Client: A phenylalanine on one of the target's helices meets a cluster of nanobody tryptophans. The target is a bacterial DNA-binding transcriptional regulator of the ArsR family.

Target sequence: MEKLDAIAALSALAQDTRLDIFRLLVEAGPDGLPAGRIGERLGLPLTTLSFHLNQLKQANLVSFRRESRSLIYSASYPTMKALMGYLSENCCEGDPAACGIGACDPALVPPGIDDETSSRPRVR

Starting nanobody: QVQLVETGGGLVQPGGSLRLSCTASGFTSTNDYMNWVRQAPGKGLEWLSGIEVKDGPTYYVDSVKGRFTISRDNAKNTLYLQMNSLQPDDTAVYFCARLDEDEYDEYNLEWYWGQGTQVTVSS

The two are predicted to dock like this:
Amino acid sequence: MEKLDAIAALSALAQDTRLDIFRLLVEAGPDGLPAGRIGERLGLPLTTLSFHLNQLKQANLVSFRRESRSLIYSASYPTMKALMGYLSENCCEGDPAACGIGACDPALVPPGIDDETSSRPRVR
Amino acid sequence: QVQLVETGGGLVQPGGSLRLSCTASGFTSTNDYMNWVRQAPGKGLEWLSGIEVKDGPTYYVDSVKGRFTISRDNAKNTLYLQMNSLQPDDTAVYFCARLDEDEYDEYNLEWYWGQGTQVTVSS
């Protein structure tokens, strides 16, 4: 991940509603959620939701697939891993143990993001 | 061809008011969603307000609710933003944005943008 890509991703996440959308999609897992379901869960009007999903998509933080007449949105776990890797690269002078878990692990993702061990039910 | 043109920006003192206008032309769809979005210096885009088709409901981000009022005149194809109680952190380029309905999914809409108008709030 290049510096400009990291800036784009961080800028897209630095907003209240977009952070909620992204976290909801991360919790939903690779199956994702239909856009209408996202709006329902977060109490978002159509235009607000569409704007924020578009901003997240342009930053490569979400993607979608078409199922029949619906678009199913999901978080980009590769992008999230790359961002965390960029932020923690070469941390603590190359000694991750000096900083503990999370701050210096280039592969670290927040709990429940990249696998099926999330402590929360997936949202459908 | 299709065009959105914002007017009404300018310099205003804190606590002042300003009314922005956006004239749409060249659009053929009547199922549109009109929005105001701003970009402060060195910041990303911030969605402020939207109005759904024709006389549909209006929506606001919390930071402008009660201070800003979106409206539209469908006969003139014009969108308005009345901005009251302006503060220095309202300084930004303000964009009119249009969202046209997609034939496959109402949430997969096509966005069109104006050129923006500068609003500066400074004493």
């Amino acid at each position: 991940m290049e510096k400009l890509d990291a800036i784009a991703a961080l800028s897209a996440l630095a907003q209240d509603t977009r952070l909620d959308i992204f976290r909801l999609l991360v919790e939903a897992g690779p199956d994702g959620l239909p856009a209408g379901r996202i709006g329902e869960r977060l109490g978002l009007p159509l235009t607000t939701l569409s704007f924020h999903l578009n901003q997240l998509k342009q930053a490569n933080l979400v993607s979608f697939r078409r199922e029949s007449r619906s678009l199913i949105y999901s978080a980009s776990y590769p992008t999230m891993k790359a961002l965390m890797g960029y932020l923690s690269e070469n941390c603590c002078e190359g000694d991750p143990a000096a900083c503990g878990i999370g701050a210096c692990d280039p592969a670290l993702v927040p709990p429940g993001i990249d696998d099926e061990t999330s402590s929360r039910p997936r949202v459908r | 061809q299709v065009q959105l043109v914002e007017t009404g920006g300018g310099l205003v003192q804190p606590g002042g008011s300003l009314r922005l206008s956006c004239t749409a032309s060249g659009f053929t769809s009547t199922n549109d969603y009109m929005n105001w979005v701003r970009q402060a210096p060195g910041k990303g885009l911030e969605w402020l307000s939207g109005i759904e088709v024709k006389d549909g409901p209006t929506y606001y981000v919390d930071s402008v609710k009660g201070r800003f009022t979106i409206s539209r005149d469908n006969a003139k194809n014009t969108l308005y933003l009345q901005m009251n109680s302006l503060q220095p952190d309202d300084t930004a380029v303000y964009f009119c944005a249009r969202l046209d309905e997609d034939e496959y999914d109402e949430y997969n809409l096509e966005w069109y943008w104006g050129q923006g108008t500068q609003v500066t709030v400074s004493s």

Consultant: That is target Phe51, which lies against binder Val37, Trp47, Trp111 and Trp113. Numbering is sequential along each chain, not by an antibody scheme. All structures and outcomes here come from comparing computed models, not from measurement.

Client: In the first round, the binder takes isoleucine in place of Tyr33, leucine in place of Asn35 and glutamine in place of Tyr104. Is that deleterious?

Consultant: Yes, it is predicted to be deleterious. Tyr33 in CDR1 rests on target Leu46 and Thr47, while Asn35 and Tyr104 graze target Thr47 and Arg69, respectively. The variant cannot be placed reliably, so its contacts offer no explanation.

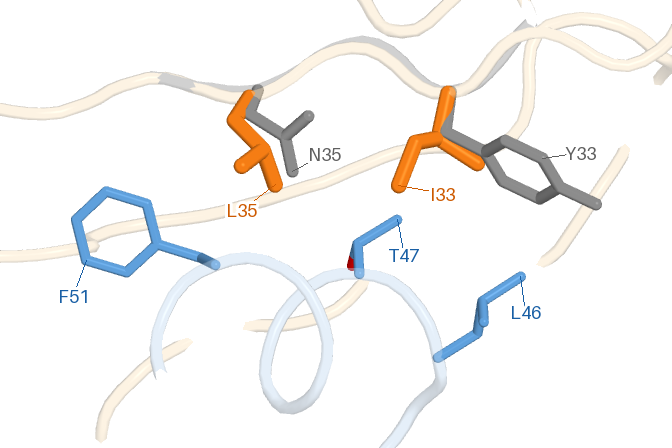
Isoleucine in place of Tyr33 and leucine in place of Asn35, overlaid on the earlier pose, with old side chains gray, new ones orange and target Leu46, Thr47 and Phe51 blue. The close-ups each come from a single predicted structure, whose polar contacts are dashed; the description keeps to bonds found in a majority of the models.

Client: Does aspartate in place of Glu106 weaken the interaction?

Consultant: No, the modelled interaction tightens, and this becomes the parent sequence for further changes. The shorter CDR3 acid trades a faint touch on target Leu46 for one on Leu71, and binder Leu99 gains target Ser50. The benefit may be indirect.

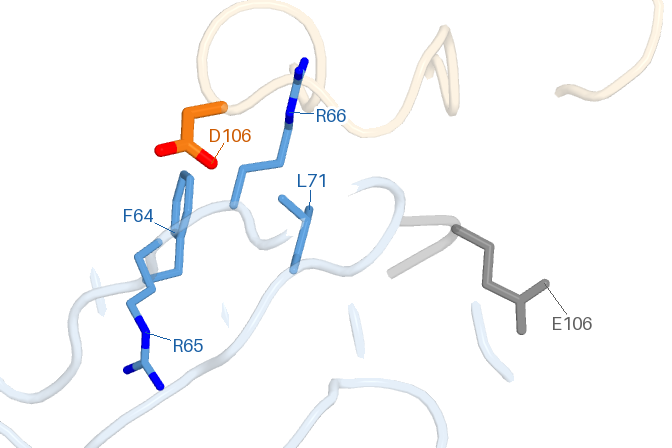
Aspartate in place of Glu106 in the new pose, with target Phe64, Arg66 and Leu71.

Client: Could you say whether threonine in place of Tyr33, phenylalanine in place of Tyr104 and tyrosine in place of Trp111 are favourable together?

Consultant: They are predicted to be unfavourable. Thr33 keeps target Thr47 but loses Leu46. Phe104 reaches target Arg66 and Leu71, and Tyr111 adds hydrogen bonds to the target backbone at Ser50 and Phe51. These gains apparently fail to compensate for smaller side chains at 33 and 111.

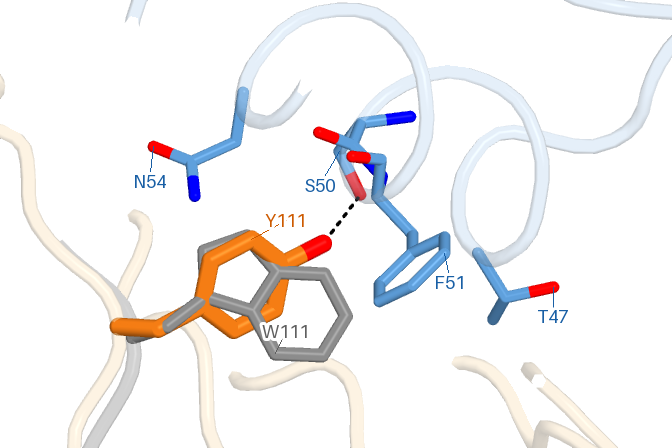
Tyrosine in place of Trp111, with target Ser50, Phe51 and Asn54.

Client: With tyrosine in place of Glu101, does the binder hold on any differently?

Consultant: Yes, it is expected to hold better, and the change is kept. The glutamate only brushes target Leu46, whereas tyrosine packs against it. A ring probably suits that nonpolar side chain better than a charge does.

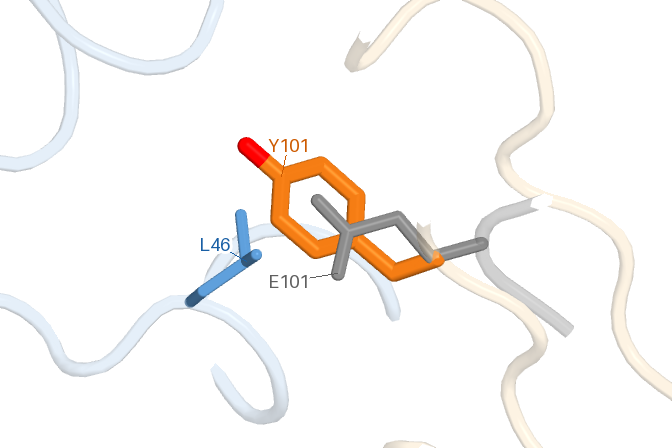
Tyrosine in place of Glu101, with target Leu46.

Client: Is it deleterious to combine histidine in place of Tyr101, glutamate in place of Asp102 and alanine in place of Tyr104?

Consultant: No, it is computed to be advantageous, and all three carry forward. His101 keeps a ring on target Leu46, position 102 still has no stable partner, and Ala104 gives up packing against target Arg69. These contacts do not explain the gain.

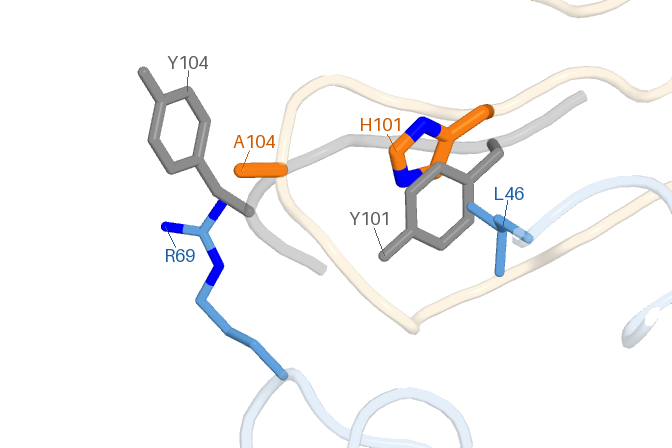
Histidine in place of Tyr101 and alanine in place of Tyr104, with target Leu46 and Arg69.

Client: Does tyrosine in place of Trp111, on its own, weaken the interaction?

Consultant: Yes, it greatly weakens the predicted interaction. Tyrosine still lies against target Ser50 and Phe51, but its hydrogen bond goes to the Phe51 backbone instead of Ser50. Binder Asn35 and Leu99 also lose their respective hydrogen bond and packing with target Thr47. The larger indole may seat this whole region.

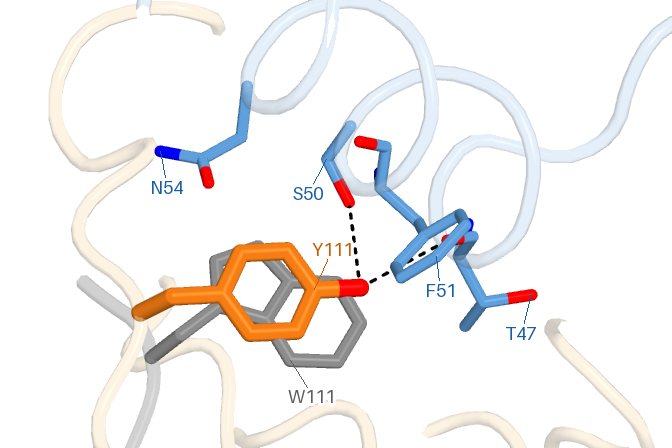
Tyrosine in place of Trp111, with target Thr47, Ser50 and Phe51.

Client: Are alanine in place of Asp32, tyrosine in place of His101 and glutamate in place of Asp106 a favourable set?

Consultant: Yes, favourable in the models, giving a new parent sequence. Glu106 keeps the aspartate's contact with target Ser70 and adds hydrogen bonds to the backbone of target Arg69 and Leu71. Tyr101 stays on target Leu46, now joined by binder Leu109, while position 32 makes no lasting contact. The new bonds plausibly help, but no change is isolated.

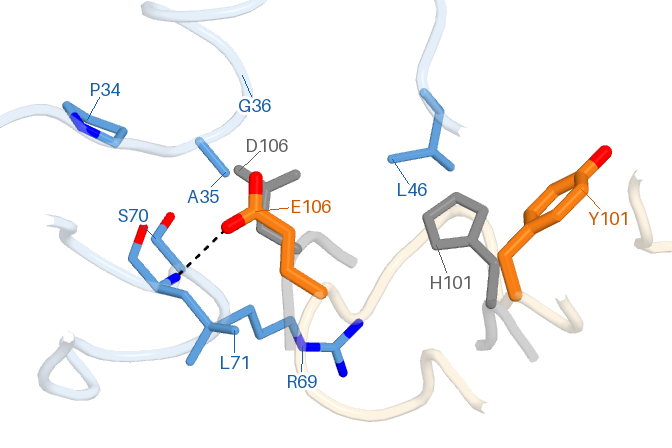
Glutamate in place of Asp106 and tyrosine in place of His101, with target Leu46, Arg69, Ser70 and Leu71.

Client: Does the hold differ with phenylalanine in place of Tyr59, phenylalanine in place of Leu99 and serine in place of Trp111?

Consultant: Yes, the binder is predicted to lose much of its hold. Ser111 abandons target Ser50 and Phe51, and Phe99 moves onto them from Thr47. Phe59 keeps target Pro45 and adds Thr47. The binder shifts, and its Tyr101 leaves target Leu46. Losing the indole is a likely contributor.

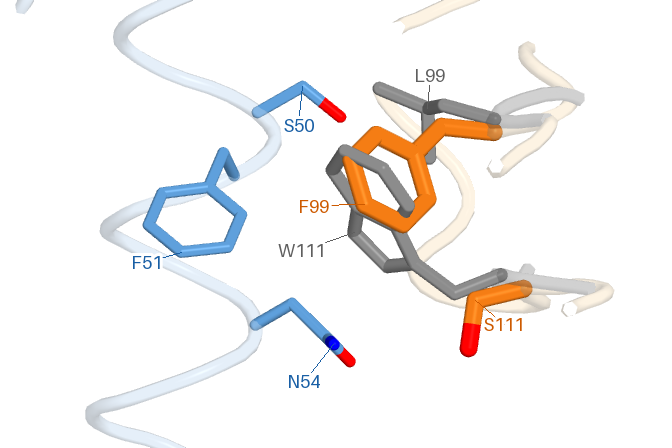
Phenylalanine in place of Leu99 and serine in place of Trp111 in the new pose, with target Ser50, Phe51 and Asn54.

Client: Are aspartate in place of Glu102, tyrosine in place of Ala104 and phenylalanine in place of Tyr107 deleterious?

Consultant: No, the set is predicted to be advantageous and is retained. Phe107 adds target Phe64 to the tyrosine's contacts with Arg66 and Leu71, and binder Asp105 forms a salt bridge with target Arg66. Positions 102 and 104 still make little or no contact. A less polar ring may suit these strands, though the credit belongs to the set.

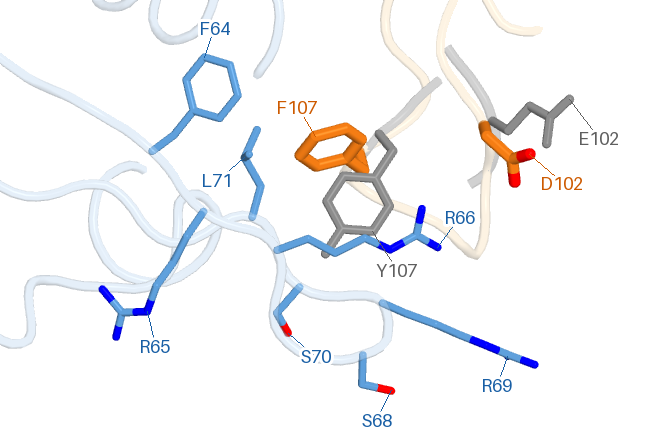
Phenylalanine in place of Tyr107 and aspartate in place of Glu102, with target Phe64, Arg66 and Leu71.

Client: Does glutamate in place of Tyr104 weaken the interaction?

Consultant: No, the modelled interaction is essentially unaffected, and the parent sequence stays. Either residue only skims target Arg69, perhaps too loosely for an opposite charge to help.

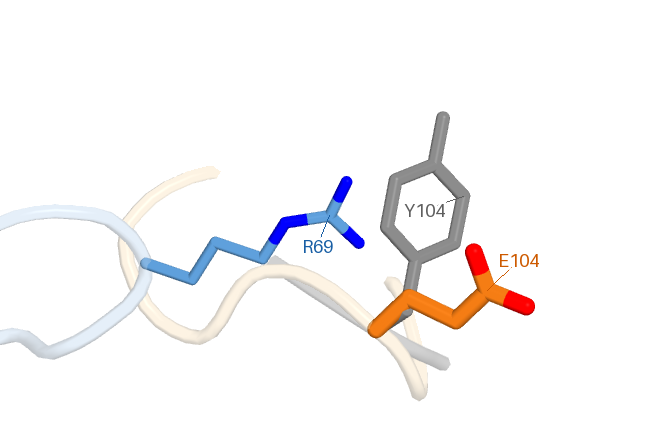
Glutamate in place of Tyr104, with target Arg69.

Client: Is serine in place of Glu106 a favourable change?

Consultant: No, the prediction is unfavourable. Serine keeps the main-chain hydrogen bond with target Arg69 but loses Ser70 and Leu71, and binder Asp105 loses its salt bridge. Since aspartate also fares well here, an acid may help position CDR3 beside this arginine-rich stretch.

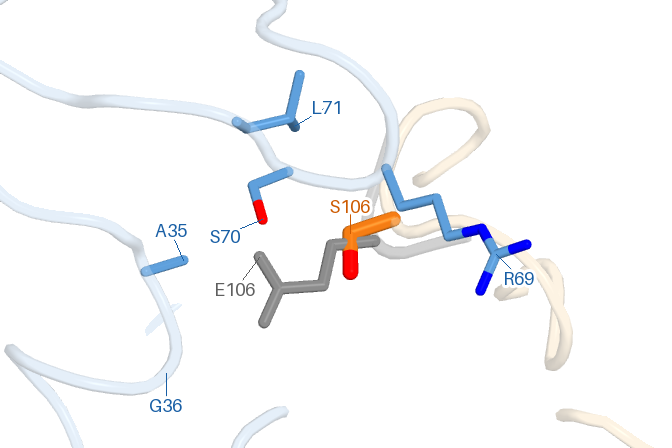
Serine in place of Glu106, with target Arg69, Ser70 and Leu71.

Client: With serine in place of Phe107, does the binder hold on differently?

Consultant: Not really; the computed hold is about the same, so Phe107 stays. Serine loses target Phe64 but keeps Arg66 and Leu71. A new main-chain hydrogen bond with target Arg69 may offset the losses, which include binder Asp105's salt bridge.

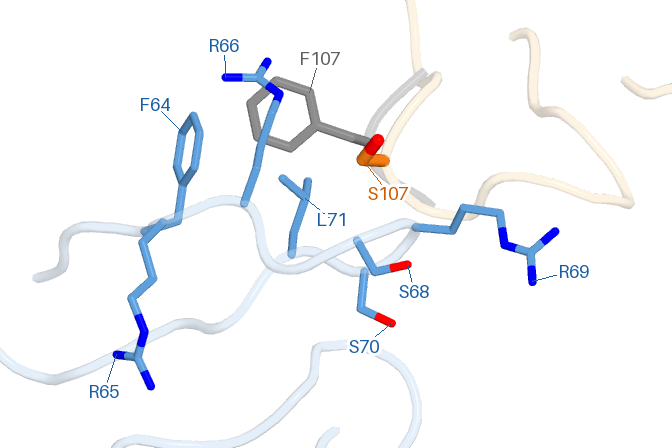
Serine in place of Phe107, with target Phe64, Arg66, Arg69 and Leu71.

Client: Is a round with tryptophan in place of Tyr59, isoleucine in place of Leu99 and leucine in place of Tyr104 deleterious?

Consultant: Yes, it is predicted to be severely deleterious. Leu99 sits against target Leu46 and Thr47, whereas isoleucine hardly reaches Thr47 and Ser50. Trp59 adds target Thr47 and Leu104 meets target Arg69, but the binder moves and its Tyr101 loses target Leu46. Altered branching at 99 or extra bulk at 59 could be responsible.

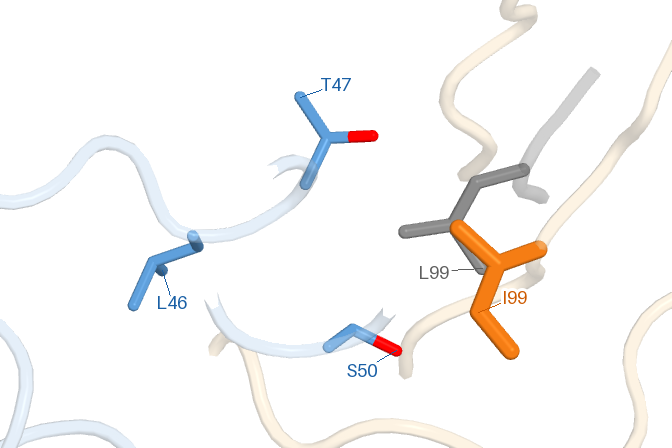
Isoleucine in place of Leu99, with target Leu46, Thr47 and Ser50.

Client: Do aspartate in place of Thr30, glycine in place of Ala32 and tyrosine in place of Phe107 weaken the interaction?

Consultant: Yes, the predicted interaction weakens. Tyr107 exchanges target Phe64 and Arg66 for Ser70, and binder Glu106 loses its hydrogen bonds to the target backbone. Neither CDR1 position engages the target steadily before or after, though indirect effects remain possible.

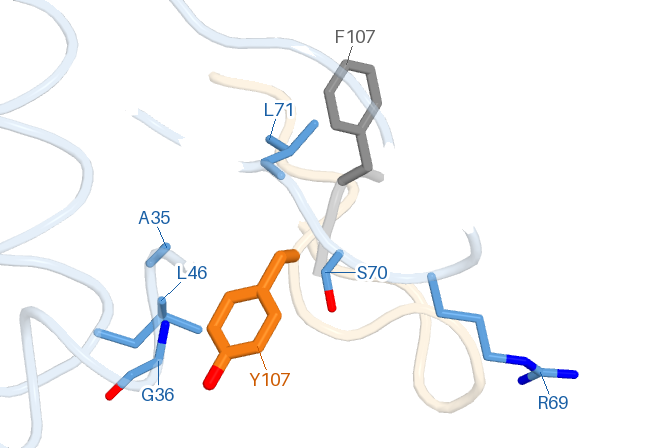
Tyrosine in place of Phe107 in the new pose, with target Arg69, Ser70 and Leu71.

Client: Could you say whether arginine in place of Glu106, threonine in place of Phe107 and tyrosine in place of Trp111 are favourable?

Consultant: They are strongly unfavourable in the models. The old residues engage both the target's strands and its Phe51 helix; the variant has no dependable placement to compare. Tyr111 is costly alone, and Arg106 might be repelled by the target's arginines.

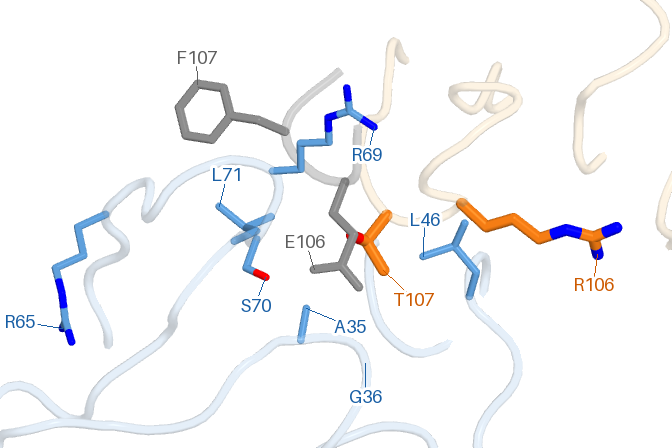
Threonine in place of Phe107 and arginine in place of Glu106, overlaid on the earlier pose, with target Arg69, Ser70 and Leu71.

Client: Does the hold differ with aspartate in place of Asn35, phenylalanine in place of Tyr59 and methionine in place of Phe107?

Consultant: Yes, it is expected to loosen. Asp35 keeps the hydrogen bond to target Thr47 and Phe59 stays on target Pro45, while Met107 loses target Phe64. Ser107 loses that contact without harm, so the new charge at 35 or the missing hydroxyl at 59 may matter.

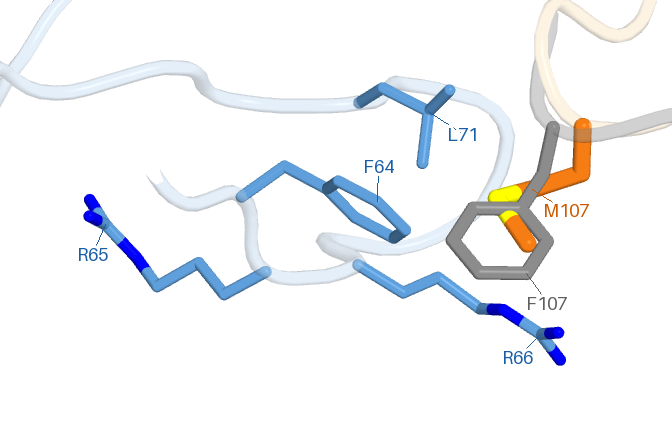
Methionine in place of Phe107, with target Phe64, Arg66 and Leu71.

Client: Which design ranks highest overall?

Consultant: The parent sequence from round nine: QVQLVETGGGLVQPGGSLRLSCTASGFTSTNAYMNWVRQAPGKGLEWLSGIEVKDGPTYYVDSVKGRFTISRDNAKNTLYLQMNSLQPDDTAVYFCARLDYDEYDEFNLEWYWGQGTQVTVSS

It is predicted to bind far better than the start, with a confidently modelled interface. Its net changes are alanine in place of Asp32, tyrosine in place of Glu101 and phenylalanine in place of Tyr107.

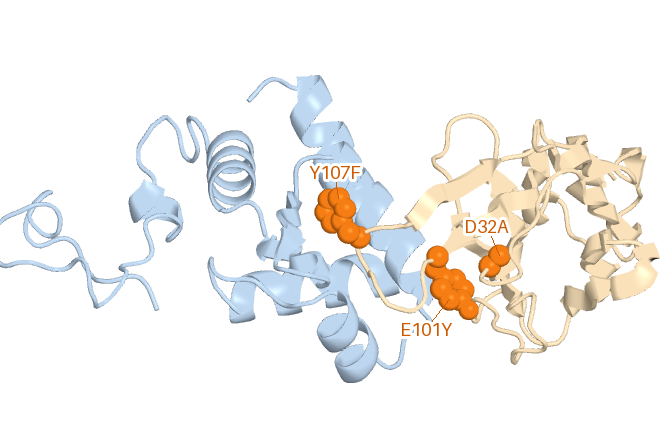
The whole final complex, with the target pale blue, the binder pale orange and side chains that differ from the start as orange spheres.

Client: What does this target want from a binder?

Consultant: The predictions favour tryptophan at 111 against target Ser50 and Phe51, with the nonpolar framework residues Val37, Leu45, Trp47 and Trp113 around that phenylalanine. They favour covering target Leu46 and Thr47 with binder Tyr33, Asn35, Leu99 and a ring at 101, with Tyr59 on target Pro45. Near target Arg66 and Leu71, they favour an acid at 106, accompanied by Asp105 and Phe107, although serine serves about as well at 107. Position 104 is tolerant.

They argue against tyrosine at 111 and serine at 106 most directly. Replacing binder residues 33, 35, 59 or 99 also looks risky, though that evidence comes only from combined changes.